Researcher: The target is the toxin CcdB from Campylobacterota, possibly just one domain of it, and the binder is an 87-residue minibinder.

Target sequence: MAQFDVYPNPNESSAALFPYLVDITNPLHDDLKLRVVVPLCSDGAAIRHLNPIFTIEGKAVYLSVMDIAGVPASLLSKAPVANLSEKHSEIIDAIDFLLNGF

Starting binder: SKLDIDSDDPDDKLMAAALKAQVLRFAMEEFSEEERERFRKKFDKEFMKRIVERLEEEGFDLKNIETLFSPEFLKKLFEIIMELIYN

The predicted pose of the binder on its target:
Amino acid sequence: MAQFDVYPNPNESSAALFPYLVDITNPLHDDLKLRVVVPLCSDGAAIRHLNPIFTIEGKAVYLSVMDIAGVPASLLSKAPVANLSEKHSEIIDAIDFLLNGF
Amino acid sequence: SKLDIDSDDPDDKLMAAALKAQVLRFAMEEFSEEERERFRKKFDKEFMKRIVERLEEEGFDLKNIETLFSPEFLKKLFEIIMELIYN
Repeated sequence: MAQFDVYPNPNESSAALFPYLVDITNPLHDDLKLRVVVPLCSDGAAIRHLNPIFTIEGKAVYLSVMDIAGVPASLLSKAPVANLSEKHSEIIDAIDFLLNGF
Repeated sequence: SKLDIDSDDPDDKLMAAALKAQVLRFAMEEFSEEERERFRKKFDKEFMKRIVERLEEEGFDLKNIETLFSPEFLKKLFEIIMELIYN
């Protein structure tokens, strides 16, 4: 697993709204029982903050930084379906917006 | 070392953002309307610095992502938020 890999959301109860998770775990944190993920949301109206839009498997999805979470690495057992490293600056900018907005 | 929410270090920024997201999620999902109104009136950068200070006084390592996921941490975080919005 690599930083910015995109995984199917393994939680069926949330997958309709959040079809994917983006792994943003810093690669220097090699000791990984947990990964830091941000869900990709299918509904842009549900997002309260700056929400970059990406195309994953032909679908428009929105980065939901407010839902940043740690998950067990074992939940990311499927192969990633994409990698967003080319969009890393947009992801970092959204995190900065969350951090600096009061 | 302590977490600095004003740091330019990318790792500190990620951890500070993750902590802030946890605080905001409590406010959105767990608070009553009265508690949310108290929170809105007090929520600023100093409020976040106070939370960091209180958690580190309790011995949590806020530079370790596993800390932010633990049940003990989440329980203490909620207690600290409640103390701050009522005092």

How does the binder sit?

Modeller: All structures here, and the direction of every change in binding, are computed predictions that no measurement has confirmed. The binder's helix 1 supplies most of the interface. Its Lys13 forms a salt bridge with target Asp96, its Lys20 hydrogen bonds to the backbone of target Leu98, Leu99 and Gly101, and its Arg25 to the backbone of target Met66 and Ile68. Binder Phe43, in a loop, joins Lys45 and Met48 of helix 3 around the target's last residue, Phe102. Helix 4 lies against the target's strand residues Leu34, Val36 and Gly70.

Researcher: What does Ala18Ile do, in the binder's helix 1?

Modeller: Computed binding goes up sharply. The alanine only grazes target Ile68, whereas isoleucine rests against both Ile68 and Val36, and binder Ala17 gains contact with target Leu99. The larger, branched side chain probably fills an underused hydrophobic space. This variant becomes the parent sequence, the design against which later substitutions are compared.

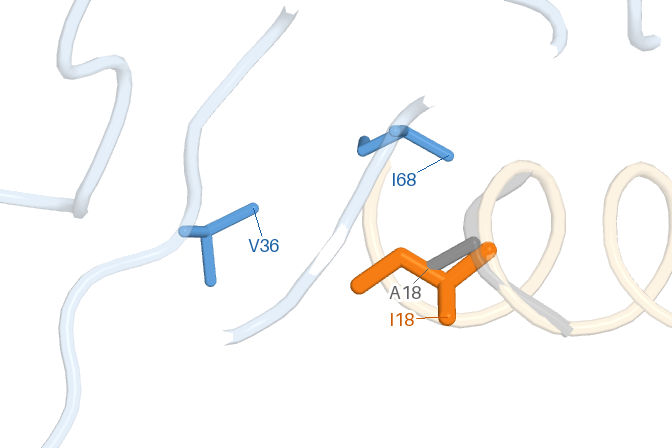
Ala18Ile beside target Val36 and Ile68, with the old side chain in gray, the new one in orange and target residues in blue. In every panel, a dashed line is a polar contact in that particular model; only those that persist from model to model count as bonds in the text.

Researcher: And Leu14Lys, a turn earlier in that helix?

Modeller: Predicted affinity decreases greatly. The leucine lightly touches target Ile24, Ile68 and Ile95, and with lysine the model cannot place the binder reliably. Burying a charge among those isoleucines is probably costly. Leu14 stays.

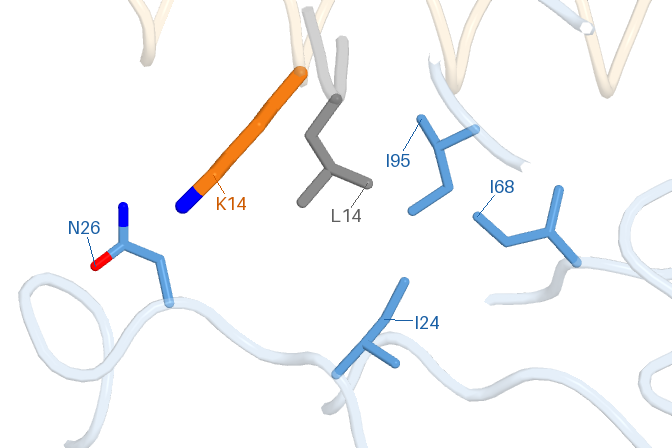
Leu14Lys with target Ile24, Asn26, Ile68 and Ile95.

Researcher: How does Lys45His fare, in helix 3?

Modeller: This variant is less likely to bind, by the model, so lysine stays. The lysine lies against target Phe102, while histidine finds no lasting contact. Binder Met48 also loses Phe102, although binder Leu24 picks it up. Lysine's long, flexible chain may follow that ring better than the shorter histidine can.

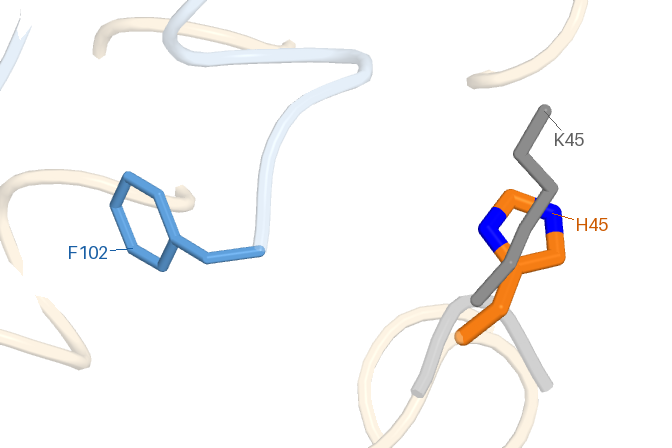
Lys45His and target Phe102.

Researcher: What about Glu29Asn, in helix 1?

Modeller: Predicted affinity is essentially unchanged. Neither side chain keeps a contact with the target, which probably explains why removing the charge matters so little. The parent sequence keeps its glutamate.

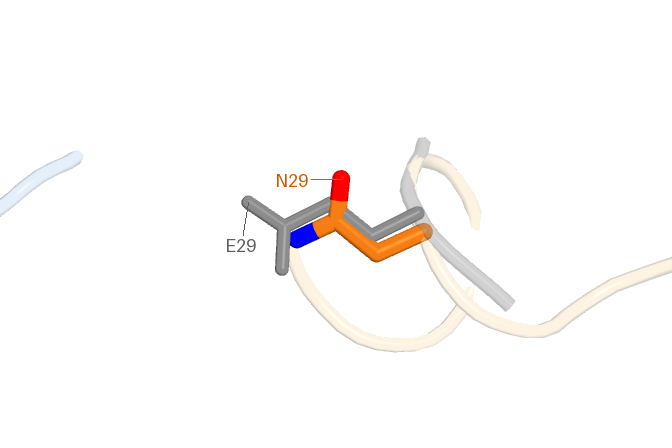
Glu29Asn, with no target residue near enough to draw.

Researcher: What happens with Ile65Met, near the start of helix 4?

Modeller: Computed binding goes down, and the substitution is dropped. Isoleucine contacts target Val36, and methionine reaches His29 and Leu34 as well, so the contacts alone don't explain the loss. One possibility is that fixing such a flexible side chain in place costs more than its reach returns.

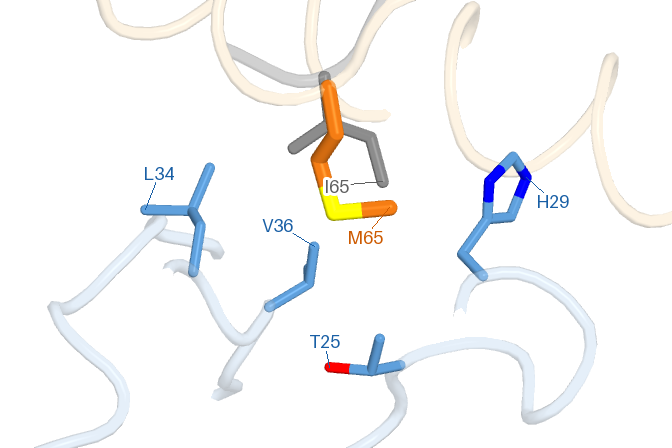
Ile65Met with target Thr25, His29, Leu34 and Val36.

Researcher: What comes of Ala16Tyr, in helix 1?

Modeller: It brings a large decrease in predicted affinity. The alanine just brushes target Leu99, and tyrosine, for all its size, holds no stable contact with the target. The ring may be hard to accommodate where the helix passes so close, though the contacts say little about the cause. Ala16 remains.

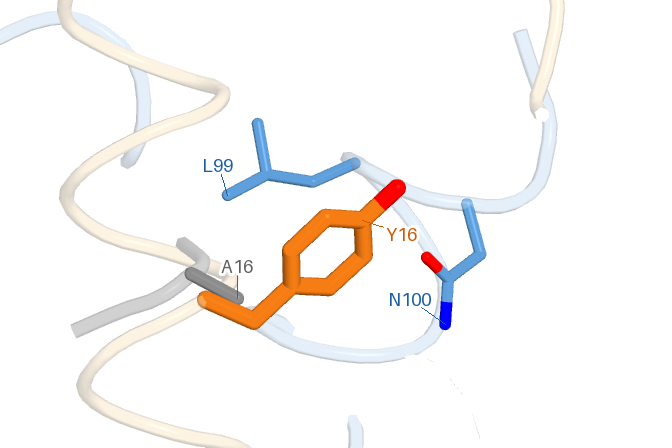
Ala16Tyr near target Leu99 and Asn100.

Researcher: How about reversing a charge in that helix with Lys20Glu?

Modeller: By the model, the variant is far less likely to bind. Lysine hydrogen bonds to the backbone of target Leu98, Leu99 and Gly101 and lies along Leu98 and Phe102. With glutamate, no dependable binding arrangement emerges. The end of a helix exposes carbonyl oxygens, which suit a positive hydrogen bond donor and would presumably repel a carboxylate. Lys20 is kept.

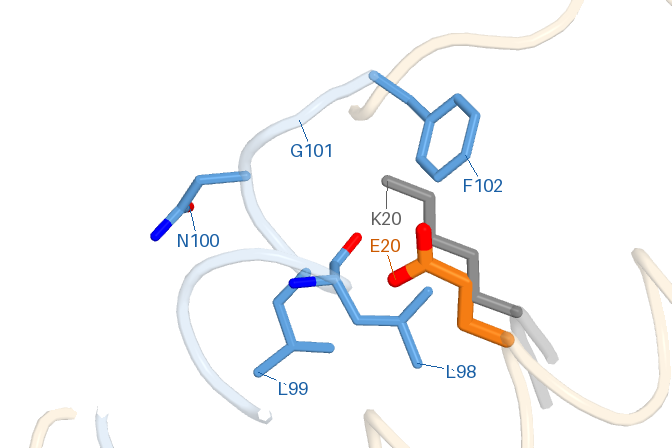
Lys20Glu with the target stretch from Leu98 to Phe102.

Researcher: And Ala21Ile, right next door?

Modeller: Computed binding goes down steeply. Alanine sits against target Met66, but with isoleucine the binder's placement becomes uncertain. I infer that this spot has room for little more than a methyl group, so the same exchange that helps at binder position 18 crowds the interface here. The alanine stays.

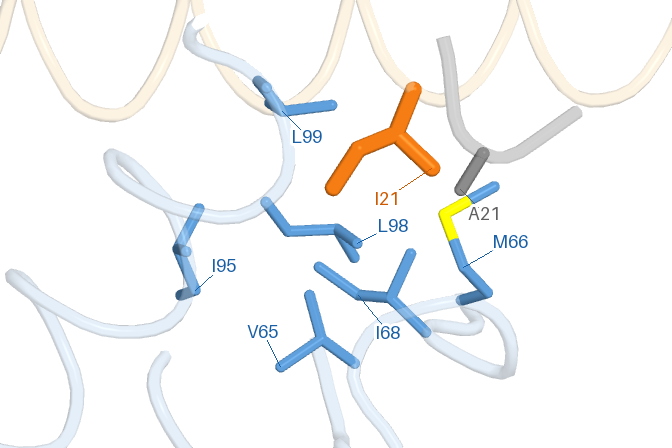
Ala21Ile among target Val65, Met66, Ile68, Ile95, Leu98 and Leu99.

Researcher: What does Ile65Pro do in helix 4?

Modeller: Predicted affinity increases greatly. Where isoleucine touches target Val36, proline nestles against His29 and Leu32 in a target loop. Binder Asp11 also moves its hydrogen bond from target Asn26 to His29. Proline is often well tolerated in a helix's first turn, and its compact, rigid ring may fit this loop better than isoleucine or methionine. The parent sequence now carries both Ile18 and Pro65.

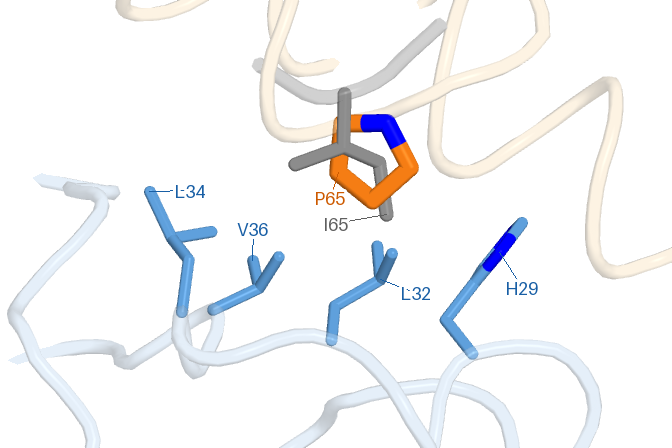
Ile65Pro with target His29, Leu32, Leu34 and Val36.

Researcher: What about Asp44Ser, in the loop before helix 3?

Modeller: Computed binding holds about level. Aspartate and serine both merely skim target Phe102, so the interface seems to ask little of this side chain. The substitution isn't carried forward.

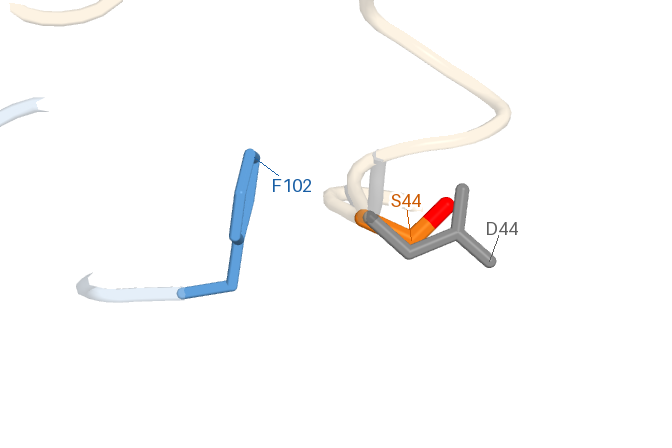
Asp44Ser beside target Phe102.

Researcher: How does Arg25Trp turn out, in helix 1?

Modeller: The model makes this variant much less likely to bind. Arginine hydrogen bonds to the backbone of target Met66 and Ile68, while tryptophan makes no persistent contact. A stiff indole probably cannot reproduce the reach and multiple donors that arginine offers to backbone carbonyls. Arg25 is retained.

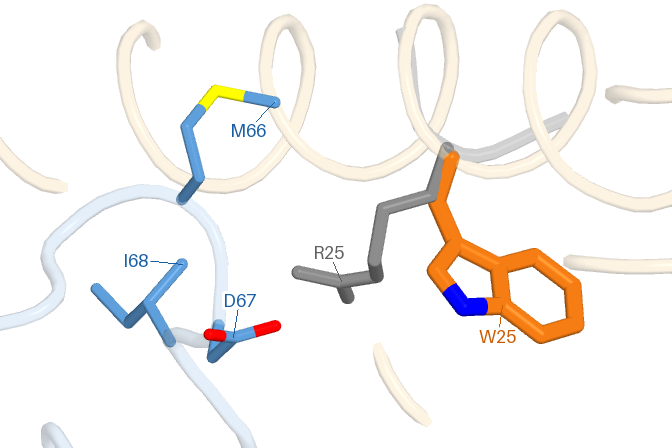
Arg25Trp with target Met66, Asp67 and Ile68.

Researcher: And Met28Glu, a turn further along?

Modeller: There is no clear change in predicted affinity. Methionine leans on target Met66, whereas glutamate lies against target Arg48 and forms a salt bridge with it. The new ion pair may simply offset the lost hydrophobic contact. The parent sequence keeps Met28.

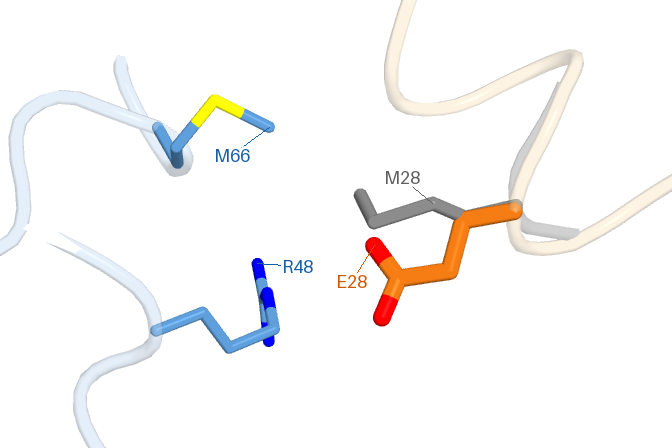
Met28Glu with target Arg48 and Met66.

Researcher: What is the result of Leu24Trp, also in helix 1?

Modeller: Predicted affinity decreases markedly, so leucine stays. Both side chains contact target Met66, and binder Lys13 even lies closer along target Asp96 in the variant. Those contacts don't account for the drop, though the bulky ring may strain the fit.

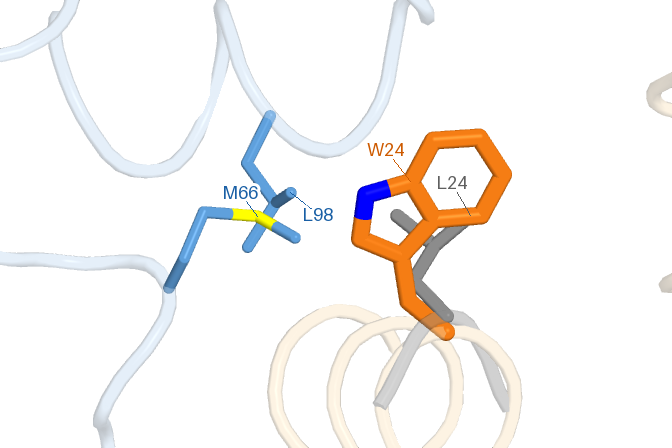
Leu24Trp beside target Met66 and Leu98.

Researcher: What about Lys63Glu, in the loop before helix 4?

Modeller: The variant is about as likely to bind as the parent sequence, by the model, and isn't adopted. Either residue only grazes target His29, while binder Ala21 gains contact with target Met66. Charge appears to matter little at this edge.

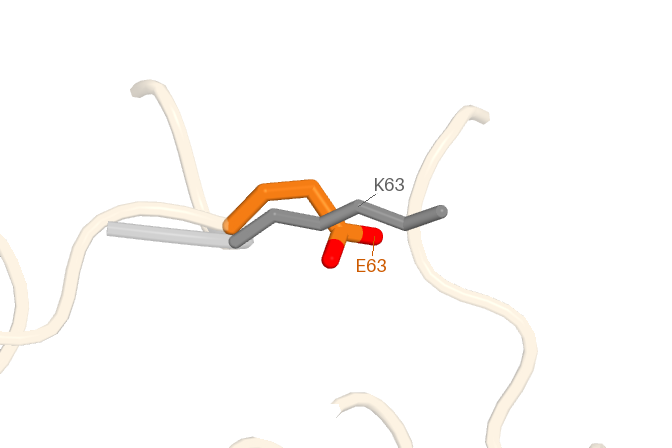
Lys63Glu, with no target residue within drawing range.

Researcher: And Lys13Asp, early in helix 1?

Modeller: Computed binding goes down a long way. Lysine pairs with target Asp96 and rests on Leu99, whereas aspartate hydrogen bonds to target His88 instead. Binder Lys20 gains contact with target Leu99, but binder Ala17 loses it, and binder Lys20 and Phe43 both lose target Phe102. Replacing the salt bridge with like charges probably shifts the binder out of position. Lys13 stays.

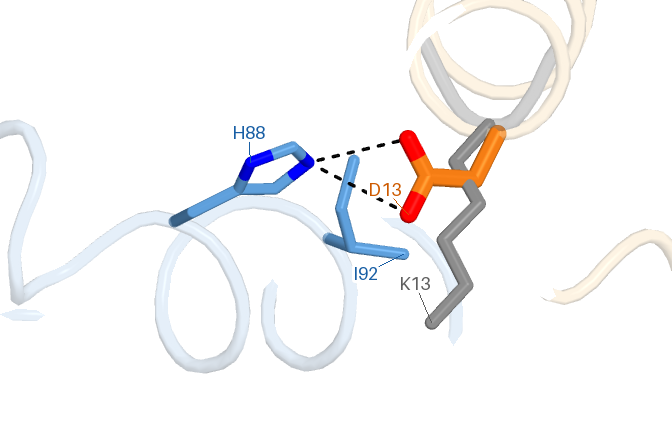
Lys13Asp with target His88 and Ile92, the old binder laid onto the new pose.

Researcher: What happens with Pro65Ser, in helix 4?

Modeller: A large decrease in predicted affinity follows. Proline sits against target His29 and Leu32, and with serine the model finds no convincing placement for the binder. Smallness alone seems insufficient, since serine lacks both proline's nonpolar surface and its backbone rigidity. Pro65 remains.

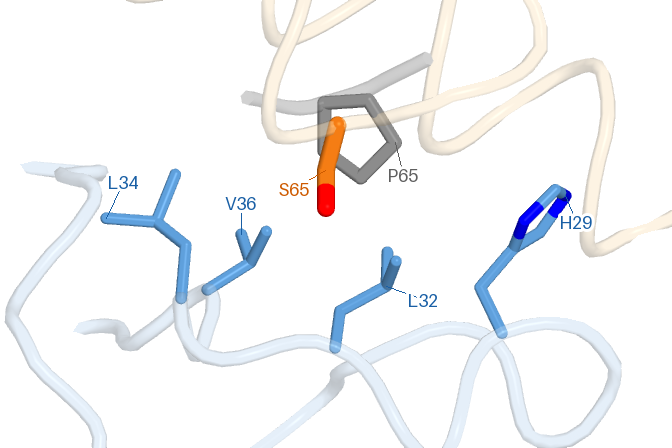
Pro65Ser with target His29, Leu32, Leu34 and Val36.

Researcher: How does Leu14Tyr do, in helix 1?

Modeller: It is much less likely to bind, by the model. Leucine contacts target Ile24, and tyrosine adds Ile92 and Ile95. Binder Pro10 gains target Ile92 and binder Lys13 lies closer along target Asp96, but binder Asp11 switches its hydrogen bond from target His29 to Asn26, and binder Ala17 loses target Leu99. The ring may be displacing the helix. Together with the lysine result, this suggests a site for a moderately sized, nonpolar side chain. Leu14 is kept.

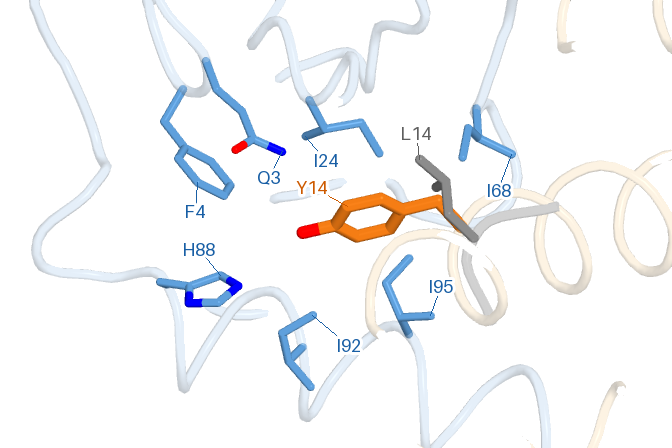
Leu14Tyr among target Gln3, Phe4, Ile24, Ile68, His88, Ile92 and Ile95.

Researcher: What about Asp11Gln, near the start of that helix?

Modeller: Predicted affinity decreases, and aspartate stays. Both residues touch target Asn26 and His29, but aspartate hydrogen bonds only to His29, while glutamine bonds to both. Binder Ala21 gains target Met66, and binder Glu66 loses target Leu34. The contacts give no clear explanation, although the negative charge or shorter chain may suit the histidine better.

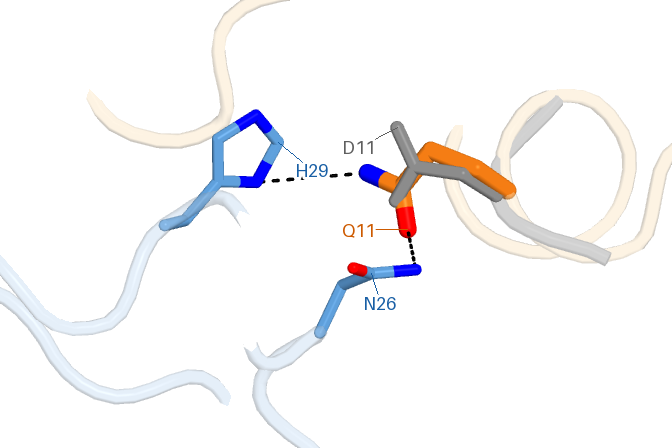
Asp11Gln with target Asn26 and His29.

Researcher: And Glu66Lys, in helix 4?

Modeller: Computed binding goes down sharply. Glutamate lies against target Leu32 and Leu34, and lysine keeps only Leu34. Binder Pro65 loses target Leu32 too, while binder Asp11 gains a hydrogen bond to target Asn26 and binder Lys13 settles closer along target Asp96. Repulsion from nearby target Lys33 could loosen this corner, though no salt bridge to it appears with glutamate. Glu66 stays.

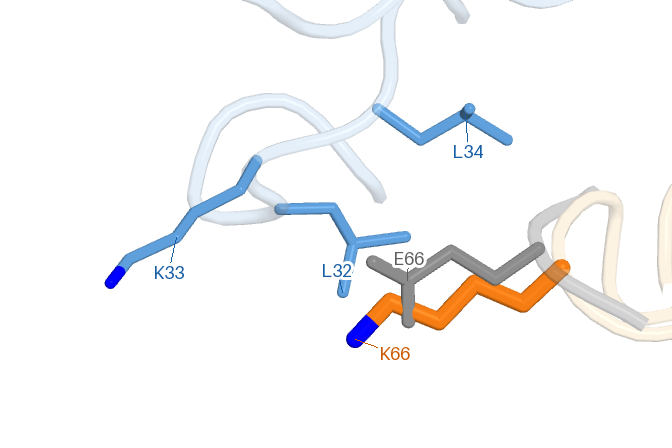
Glu66Lys with target Leu32, Lys33 and Leu34.

Researcher: Which design comes out best overall?

Modeller: The one carrying Ala18Ile and Ile65Pro. Its predicted affinity is far above the starting design's, and the model is confident about its interface.

Final binder: SKLDIDSDDPDDKLMAAILKAQVLRFAMEEFSEEERERFRKKFDKEFMKRIVERLEEEGFDLKNPETLFSPEFLKKLFEIIMELIYN

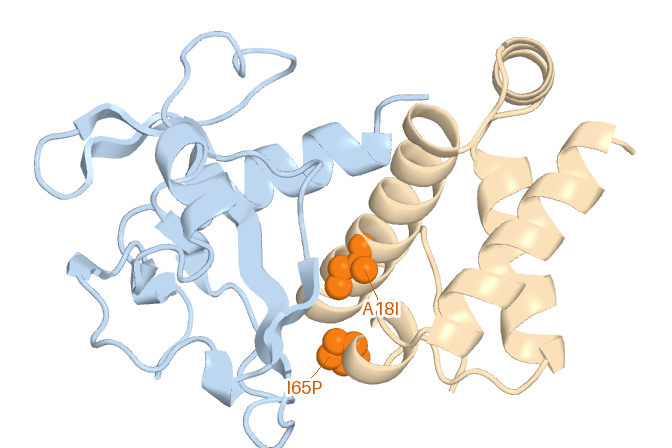
The final complex, with the target in pale blue, the binder in pale orange and the side chains that differ from the start as orange spheres.

Researcher: So what does this target want from a binder?

Modeller: The predictions favor a helix with closely fitted hydrophobic side chains and long, positively charged ones. On the binder, that means Ile18 against target Val36 and Ile68, Leu14 against target Ile24, Leu24 against target Met66, and small alanines at positions 16 and 21. Binder Lys13 pairs with target Asp96, Lys20 meets the backbone at the end of the target's last helix, and Arg25 meets the backbone of target Met66 and Ile68.

Around that helix, they favor binder Pro65 against target His29 and Leu32, binder Glu66 beside target Leu32 and Leu34, and binder Asp11 at target His29. Target Phe102 is covered by binder Phe43, Lys45 and Met48. Binder positions 28, 29, 44 and 63 tolerate the substitutions tried.

The predictions argue against charge reversal at binder positions 13, 20 and 66, a positive charge at 14, large aromatic rings at 14, 16, 24 and 25, and extra bulk at 21. Touching more of the target is not enough, since computed binding seems to depend on each side chain matching the space and charge around it.